# Minibinder variants against a bacterial FMN reductase-like protein

Target sequence: MQVSVVIGNPNPGGRTTRLAEATAKHAVEAIGASDRAVIELIELASVAGRLFSWEDEELAALNQSVANSQLIISACPVYKASYTGLLKAFLDRYGNNGLADTVALPVMMGAAPHHALAVETHFRPLLIELGATVPTRGLYVLESQMDDLDAVVGGFMETAGPLLARAIGI

Starting binder sequence: SHIIKPSVMAQLVAAADNKSLTAKQRRKAILQILADANLGGKFKVKAYAPGDGKGVEDDDIDDDPVILRLKMNA

This is the structural model for those sequences.
Amino acid sequence: MQVSVVIGNPNPGGRTTRLAEATAKHAVEAIGASDRAVIELIELASVAGRLFSWEDEELAALNQSVANSQLIISACPVYKASYTGLLKAFLDRYGNNGLADTVALPVMMGAAPHHALAVETHFRPLLIELGATVPTRGLYVLESQMDDLDAVVGGFMETAGPLLARAIGI
Amino acid sequence: SHIIKPSVMAQLVAAADNKSLTAKQRRKAILQILADANLGGKFKVKAYAPGDGKGVEDDDIDDDPVILRLKMNA
């Protein structure tokens, strides 16, 4: 099973990456695919300067790899009550229905409890517009919860895990 | 940055799904596929165990997912 973890934080290797990794681990465990999952971690910061080069064949291959995955975990910090421009720049490279046949899980991290709906009001509709199936609520994690990720993500997967498994077809 | 083509990813997934191999053998096959694609040394290849976020030795990581992380400082 191919899993893509797309991290839209301009600052690589940070707390958003740790959250995305924990989410991918708990997701593959919850759907019973740990023993055969290949997880590609994609920090968009590493390609930020190329995202507007529309004829870049390596980036086209990256977009296609994500579109071929069974599960997309897409994560970014809350910027201006929404997803990051870095994430949007990568997603803008898809054509109509470019994420058709994928299952996606939107993930956001922020400092403020009042941004908890950003994942539902901005990030989920973006993935749906691209044709992804988003069978769960999105995951919103406070920066203050970062020391307790296994409990927070594990608790989320009690409800989300069965929905992901049904949508992926396992 | 070095990007995995979809055809190479399909080979990696097939190697990881080979239940007749141990985790160590699957990891070696994945490293060979990356090397044949001129991606050798560009990715951290890790089996991921639940818990404290520490890496584990390959021999201790049967049935865990294979994680491909592009090396940022390579």

The target was a bacterial NADPH-dependent FMN reductase-like domain-containing protein. The site centered on its strand from Ala37 to Leu41, which paired with the second strand of the 74-residue binder. Around it lay the target's N-terminus, its Ser34–Arg36 loop, and helices carrying Glu21, Lys25, Arg50 and Glu58.

All structures and binding outcomes here were predicted by computer, not measured. Each round applied mutations to the incumbent, the best design up to that point.

## The binder's N-terminus and loops

Round 1 combined S1L, K19R and P50K. Binder Ser1 had hydrogen-bonded to target Arg50, Lys19 had formed a salt bridge with target Asp35, and Pro50 had rested on target Lys25. Relative to the incumbent, the trio made a poorer predicted binder. No reliable pose emerged to show which mutation was responsible.

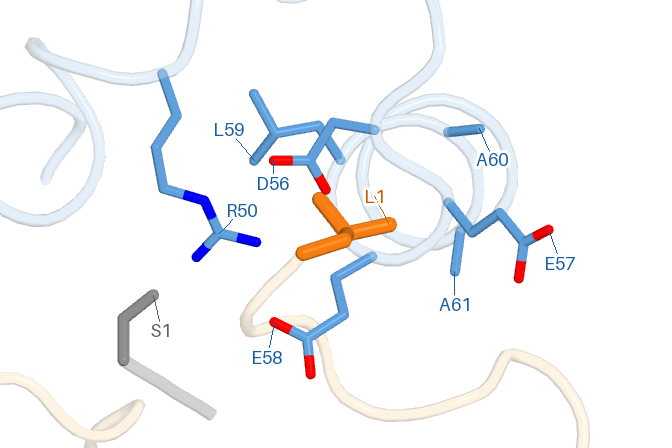
S1L overlaid on the earlier pose near target Arg50 and Glu58, with the old side chain gray, the new one orange and target residues blue. Each close-up shows one of several predicted models, with close polar atoms joined by dashes; a bond that most other predictions lack is treated as absent in the text.

Round 2 tried I3A, P50D and L68Y. Binder Ile3 had nestled against target Glu58, Leu59 and Leu62, and Pro50 against target Lys25. Binder Leu68 had touched target Val38 and made backbone hydrogen bonds to Ile39 and Leu41. The predicted effect on binding was unfavorable. Placement was uncertain; alanine may have sacrificed hydrophobic contact, but it was not tested alone.

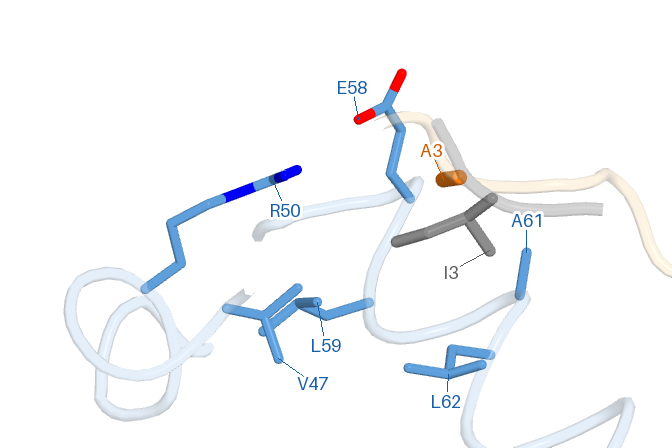
I3A overlaid on the earlier pose near target Glu58, Leu59 and Leu62.

## The paired strands and their surroundings

Round 3 made I67K alone, where binder Ile67 had lain across target Ile39 and Leu41. Modelled binding suffered. The new contacts could not be trusted, but burying a charge against two aliphatic side chains was probably costly.

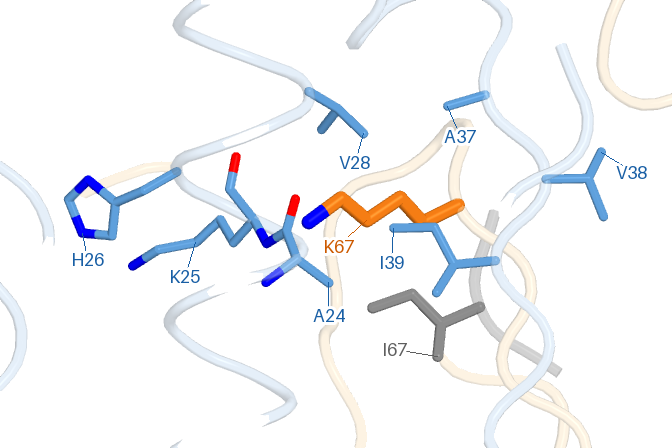
I67K overlaid on the earlier pose near target Lys25, Val28 and Ile39.

Round 4 paired D64E with I67F. Binder Asp64 had only grazed target Ser34, while Ile67 had covered target Ile39 and Leu41. The computed outcome against the incumbent was a loss, with no dependable pose. Phenylalanine kept the position hydrophobic, so its shape may have been the problem, though D64E could also have contributed.

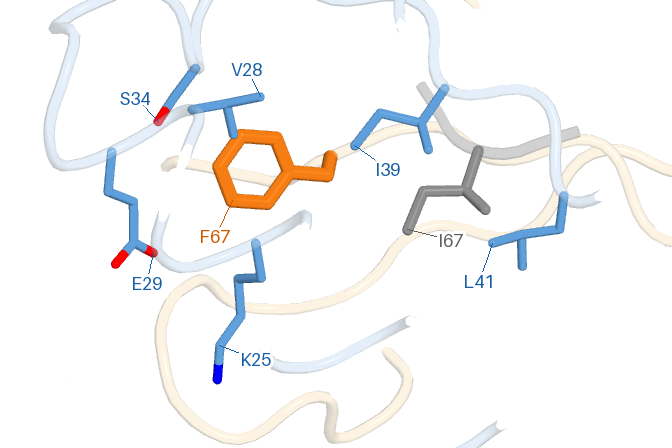
I67F overlaid on the earlier pose near target Val28, Ile39 and Leu41.

Round 5 shortened a binder strand residue with L70V. Leu70 had made only marginal contact with target Ser46. This form was predicted to grip the target less tightly. Its position was unresolved, and so faint an original contact did not explain the result.

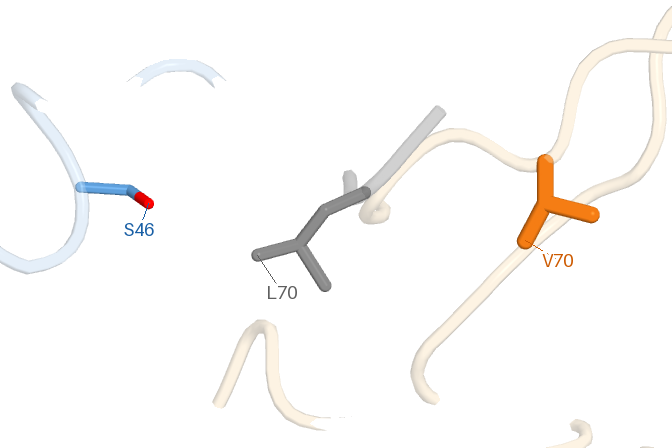
L70V overlaid on the earlier pose beside target Ser46.

Round 6 introduced Y48V and D64N. Tyr48, on the binder's first strand, had leaned on target Lys25, and Asp64 had brushed target Ser34. Per the model, the pair probably impaired recognition. No clear binding geometry resulted. Valine may have been too short to reach the lysine, although its effect was not isolated.

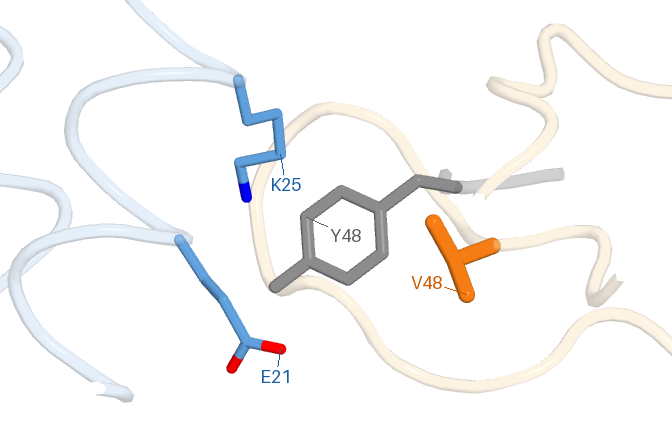
Y48V overlaid on the earlier pose near target Glu21 and Lys25.

Round 7 tested L12F and D64A. Leu12, in the binder's first helix, had scarcely reached target Val38, as Asp64 had target Ser34. Together they made a poorer predicted binder than the incumbent. The model could not place it securely, and the sparse original contacts offered no explanation.

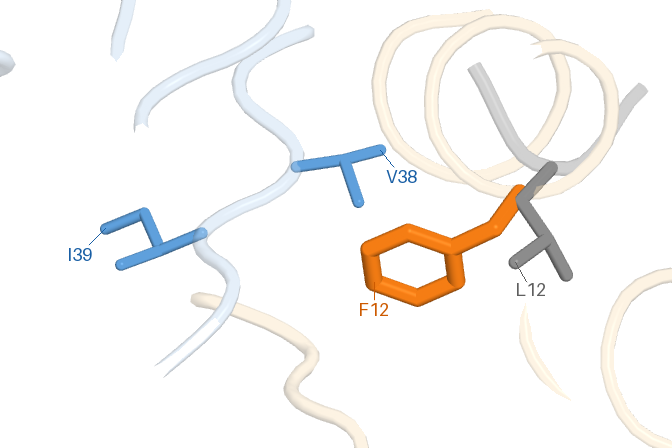
L12F overlaid on the earlier pose near target Val38 and Ile39.

Round 8 returned to the binder's contact with target Ile39 and Leu41 through I67W. The computed effect was unfavorable, and the pose remained doubtful. Taken with lysine and phenylalanine, tryptophan suggested that this spot preferred a compact aliphatic side chain to charge or aromatic bulk.

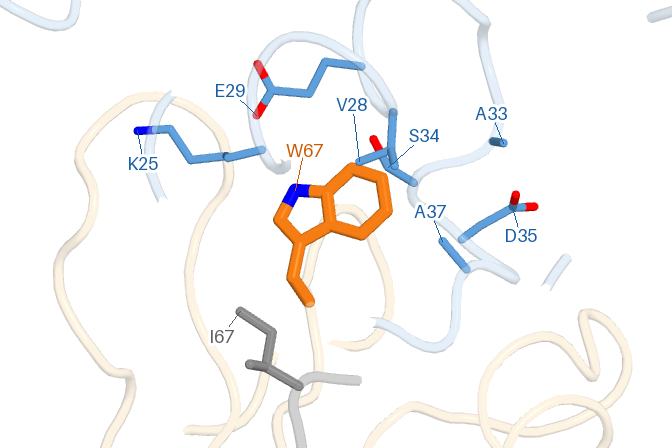
I67W overlaid on the earlier pose near target Lys25, Val28 and Ser34.

## The binder's first helix and nearby contacts

Round 9 combined V13M, R26E and D64S. Binder Val13 had sat among target Met1, Gln2 and Val38, while binder Arg26 and Asp64 had skimmed target Asp35 and Ser34, respectively. Predicted binding suffered. Without a trustworthy structure, crowding by the longer methionine was only one possible cause.

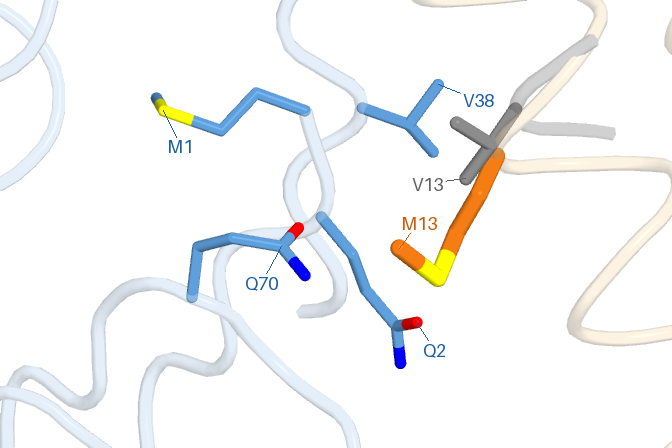
V13M overlaid on the earlier pose near target Met1, Gln2 and Val38.

Round 10 made I4L and D63P. Binder Ile4 had lightly touched target Glu40 and Ser65, and Asp63 had lain against target Asp35, sharing a backbone hydrogen bond. The modelled outcome was a loss, with no settled pose. Proline restricts the backbone and lacks an amide hydrogen, so it may have disturbed that loop, but I4L could not be excluded.

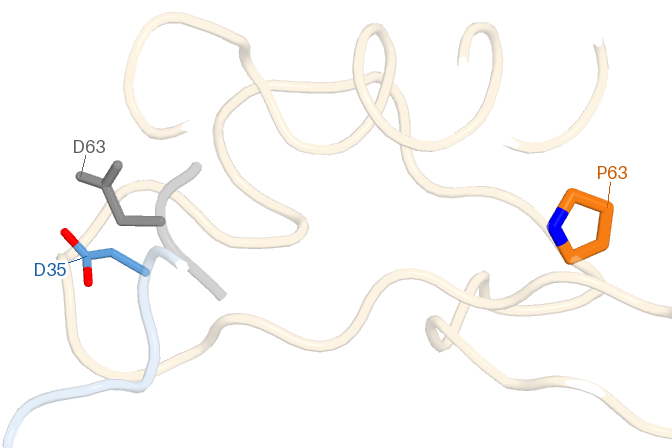
D63P overlaid on the earlier pose beside target Asp35.

Round 11, still built on the starting design, applied L12I, D17E and L70V. Binder Asp17 had rested on target Arg36, while binder Leu12 and Leu70 had just reached target Val38 and Ser46, respectively. This form was predicted to grip far more tightly and became the incumbent.

Binder Ile12 now packed against target Val38, and Glu17 kept target Arg36 while hydrogen-bonding to the backbone of target Met1. Binder Val70 had no steady partner, and Ser1 gained a hydrogen bond to target Glu58. Since L70V alone had been unfavorable, isoleucine's branching or glutamate's extra reach probably drove the gain, though neither was isolated.

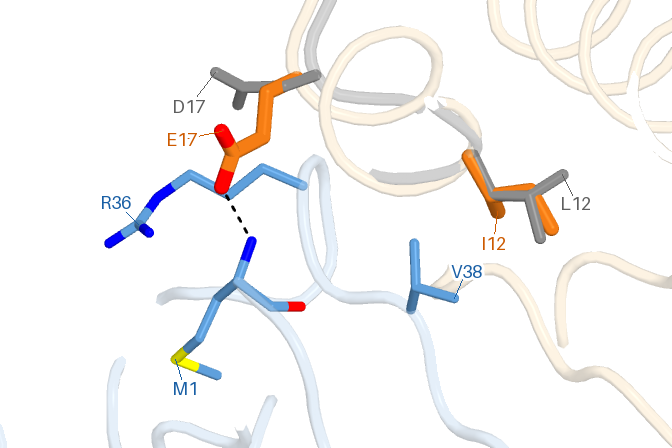
D17E and L12I with target Met1, Arg36 and Val38.

Round 12 tried M9T and P65S. Binder Met9 had stretched along target Gln2 and Glu40, and Pro65 had contacted target Val28, Ser34 and Ile39. Per the model, the pair probably impaired recognition severely. No credible pose remained, perhaps because small polar residues had replaced two sources of nonpolar packing.

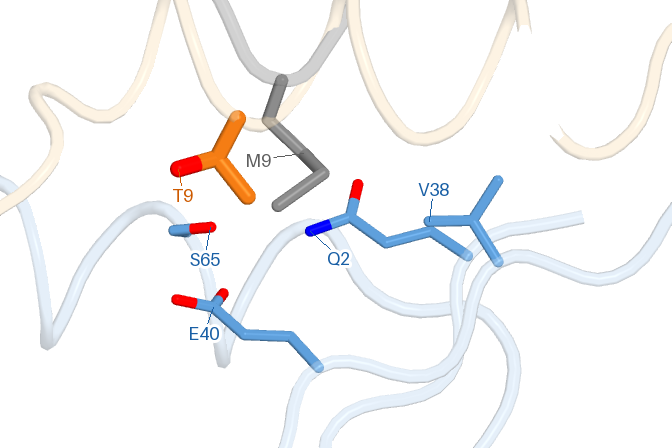
M9T overlaid on the earlier pose near target Gln2 and Glu40.

Round 13 changed only the binder methionine lying on target Gln2 and Glu40, with M9S. Relative to the incumbent, it made a far poorer predicted binder. Ser9 hydrogen-bonded to target Glu40 and Ser65, but the binder shifted: its Ser1 lost target Glu58, and its Pro65 left target Val28 and Ile39. The new polar bonds apparently could not replace methionine's bulk.

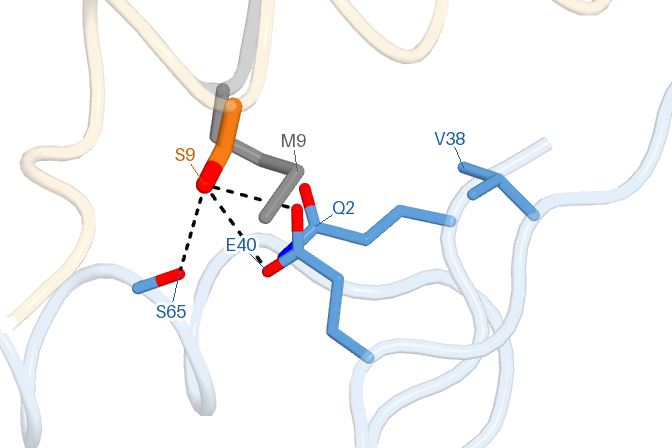
M9S with target Gln2, Val38, Glu40 and Ser65.

## The surface around target Val38

Round 14 paired M9F with L68F. Binder Met9 had covered target Gln2 and Glu40, and Leu68 had touched target Val38 while pairing with the backbone of target Ile39 and Leu41. The predicted effect was about null, so the incumbent stayed.

Binder Phe9 kept methionine's partners and added target Val38, while Phe68 retained only the backbone bond to target Ile39. The pose moved, with binder Ser1 and Pro65 exchanging partners and Ile67 reaching target Val28. Gains and losses may have cancelled.

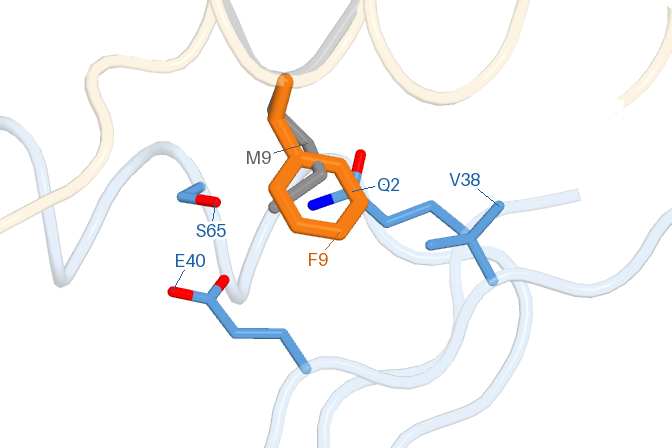
M9F with target Gln2, Val38 and Glu40.

Round 15 made L68F alone, replacing the same leucine beside target Val38, Ile39 and Leu41. Modelled binding improved, and the mutation was carried forward.

The backbone of binder Phe68 now bonded to target Ala37 and Ile39, suggesting that the strand pairing had slid by two residues. Binder Tyr48 gained a hydrogen bond to target Glu21, Ser1 traded target Glu58 for Ser46, and Pro65 traded target Val28 and Ser34 for Asp35. The benefit probably came from this repositioning, since the ring showed no packing of its own. By comparison, M9F appeared to have offset that benefit in round 14.

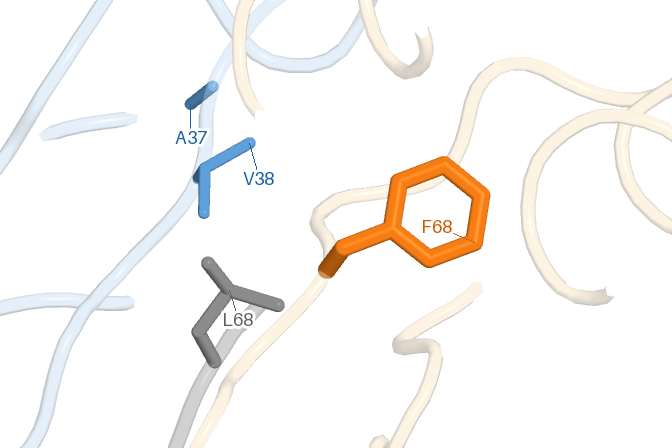
L68F with target Ala37 and Val38, the old binder overlaid on the new pose.

Round 16 tested S1V and V13Y. Binder Ser1 had touched target Ser46 and hydrogen-bonded to Arg50, and Val13 had fitted among target Met1, Gln2 and Val38. The computed outcome was a large loss, leaving no convincing pose. The missing hydroxyl at position 1, excess bulk at position 13, or both could have been responsible.

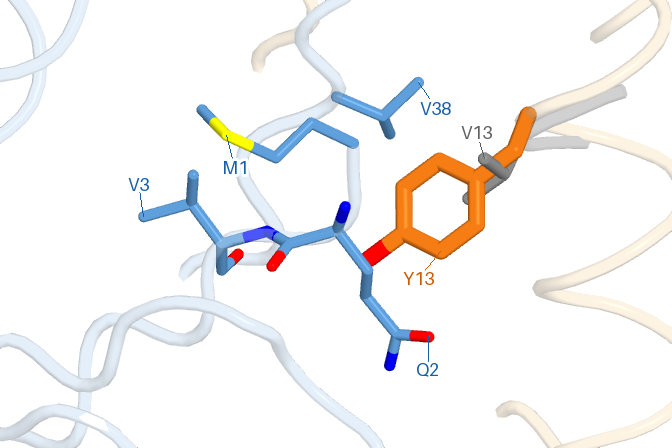
V13Y overlaid on the earlier pose near target Met1, Gln2 and Val38.

## The target's Ser34 loop and neighboring helix

Round 17 made P65E, where binder Pro65 had rested on target Asp35. This form was expected to grip less tightly. Glu65 only grazed target Ser34 and Asp35. Binder Pro50 and Val66 picked up contacts, but Ser1 lost target Ser46 and Arg69 lost target Leu41. Repulsion between the glutamate and target Asp35 was a plausible cause.

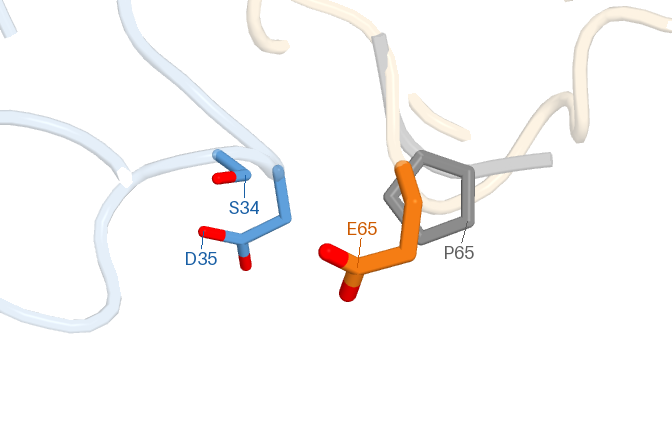
P65E with target Ser34 and Asp35.

Round 18 combined G53D and P65L. Binder Gly53 had hardly touched target Lys25, and Pro65 had lain on target Asp35. Per the model, the pair probably enhanced recognition, and both were kept.

Binder Asp53 formed a salt bridge with target Lys25, despite also lying against the like-charged target Asp150, and Leu65 covered target Ser34 and Asp35. Target Glu21 gained a salt bridge from binder Lys46 and packing from binder Arg69. Charge pairing and broader loop contact may both have helped, but their shares could not be separated.

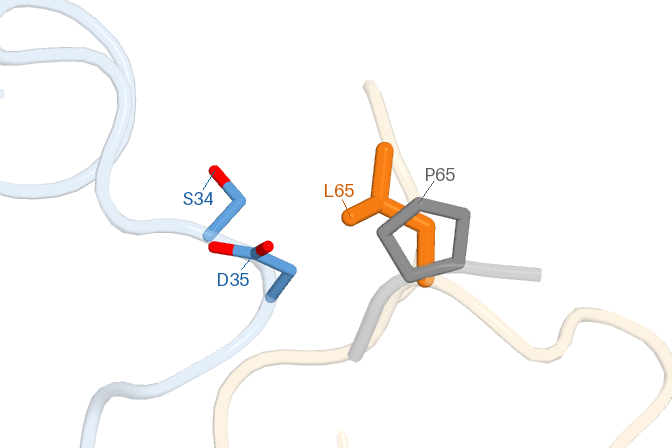
P65L with target Ser34 and Asp35.

## The whole interface

The best design came from round 18. It carried L12I, D17E, G53D, P65L, L68F and L70V, and was predicted to bind far better than the start, with a confidently modelled interface.

Final binder sequence: SHIIKPSVMAQIVAAAENKSLTAKQRRKAILQILADANLGGKFKVKAYAPGDDKGVEDDDIDDDLVIFRVKMNA

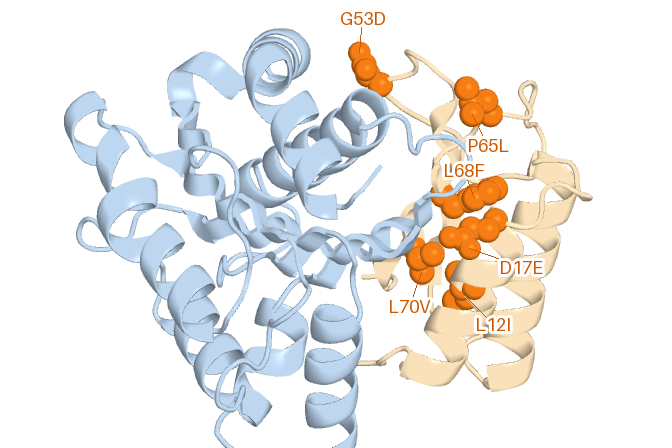
The final complex, with the target pale blue, the binder pale orange and side chains that differ from the start as orange spheres.

The predictions favored a binder strand paired with target Ala37, Ile39 and Leu41, finally through the backbones of binder Phe68 and Val70, with compact, aliphatic Ile67 alongside. On the binder helix they favored a long nonpolar Met9, branched Ile12 and Val13 over target Val38, and a Glu17 able to reach target Met1. At the edges, the preferred design kept binder Ser1 bonded to target Arg50, hydrophobic Ile3 on target Leu59 and Leu62, aromatic Tyr48 on target Glu21 and Lys25, and a nonpolar residue at position 65. It also matched charges: binder Lys19 to target Asp35, binder Lys46 and Arg69 to target Glu21, and binder Asp53 to target Lys25.

Single mutations were predicted to be harmful when they put lysine or tryptophan at binder position 67, serine at 9, glutamate at 65 or, in the starting design, valine at 70. Larger residues at 13 and hydrophobic ones at 1 also looked worth avoiding, though that evidence came only from combined mutations.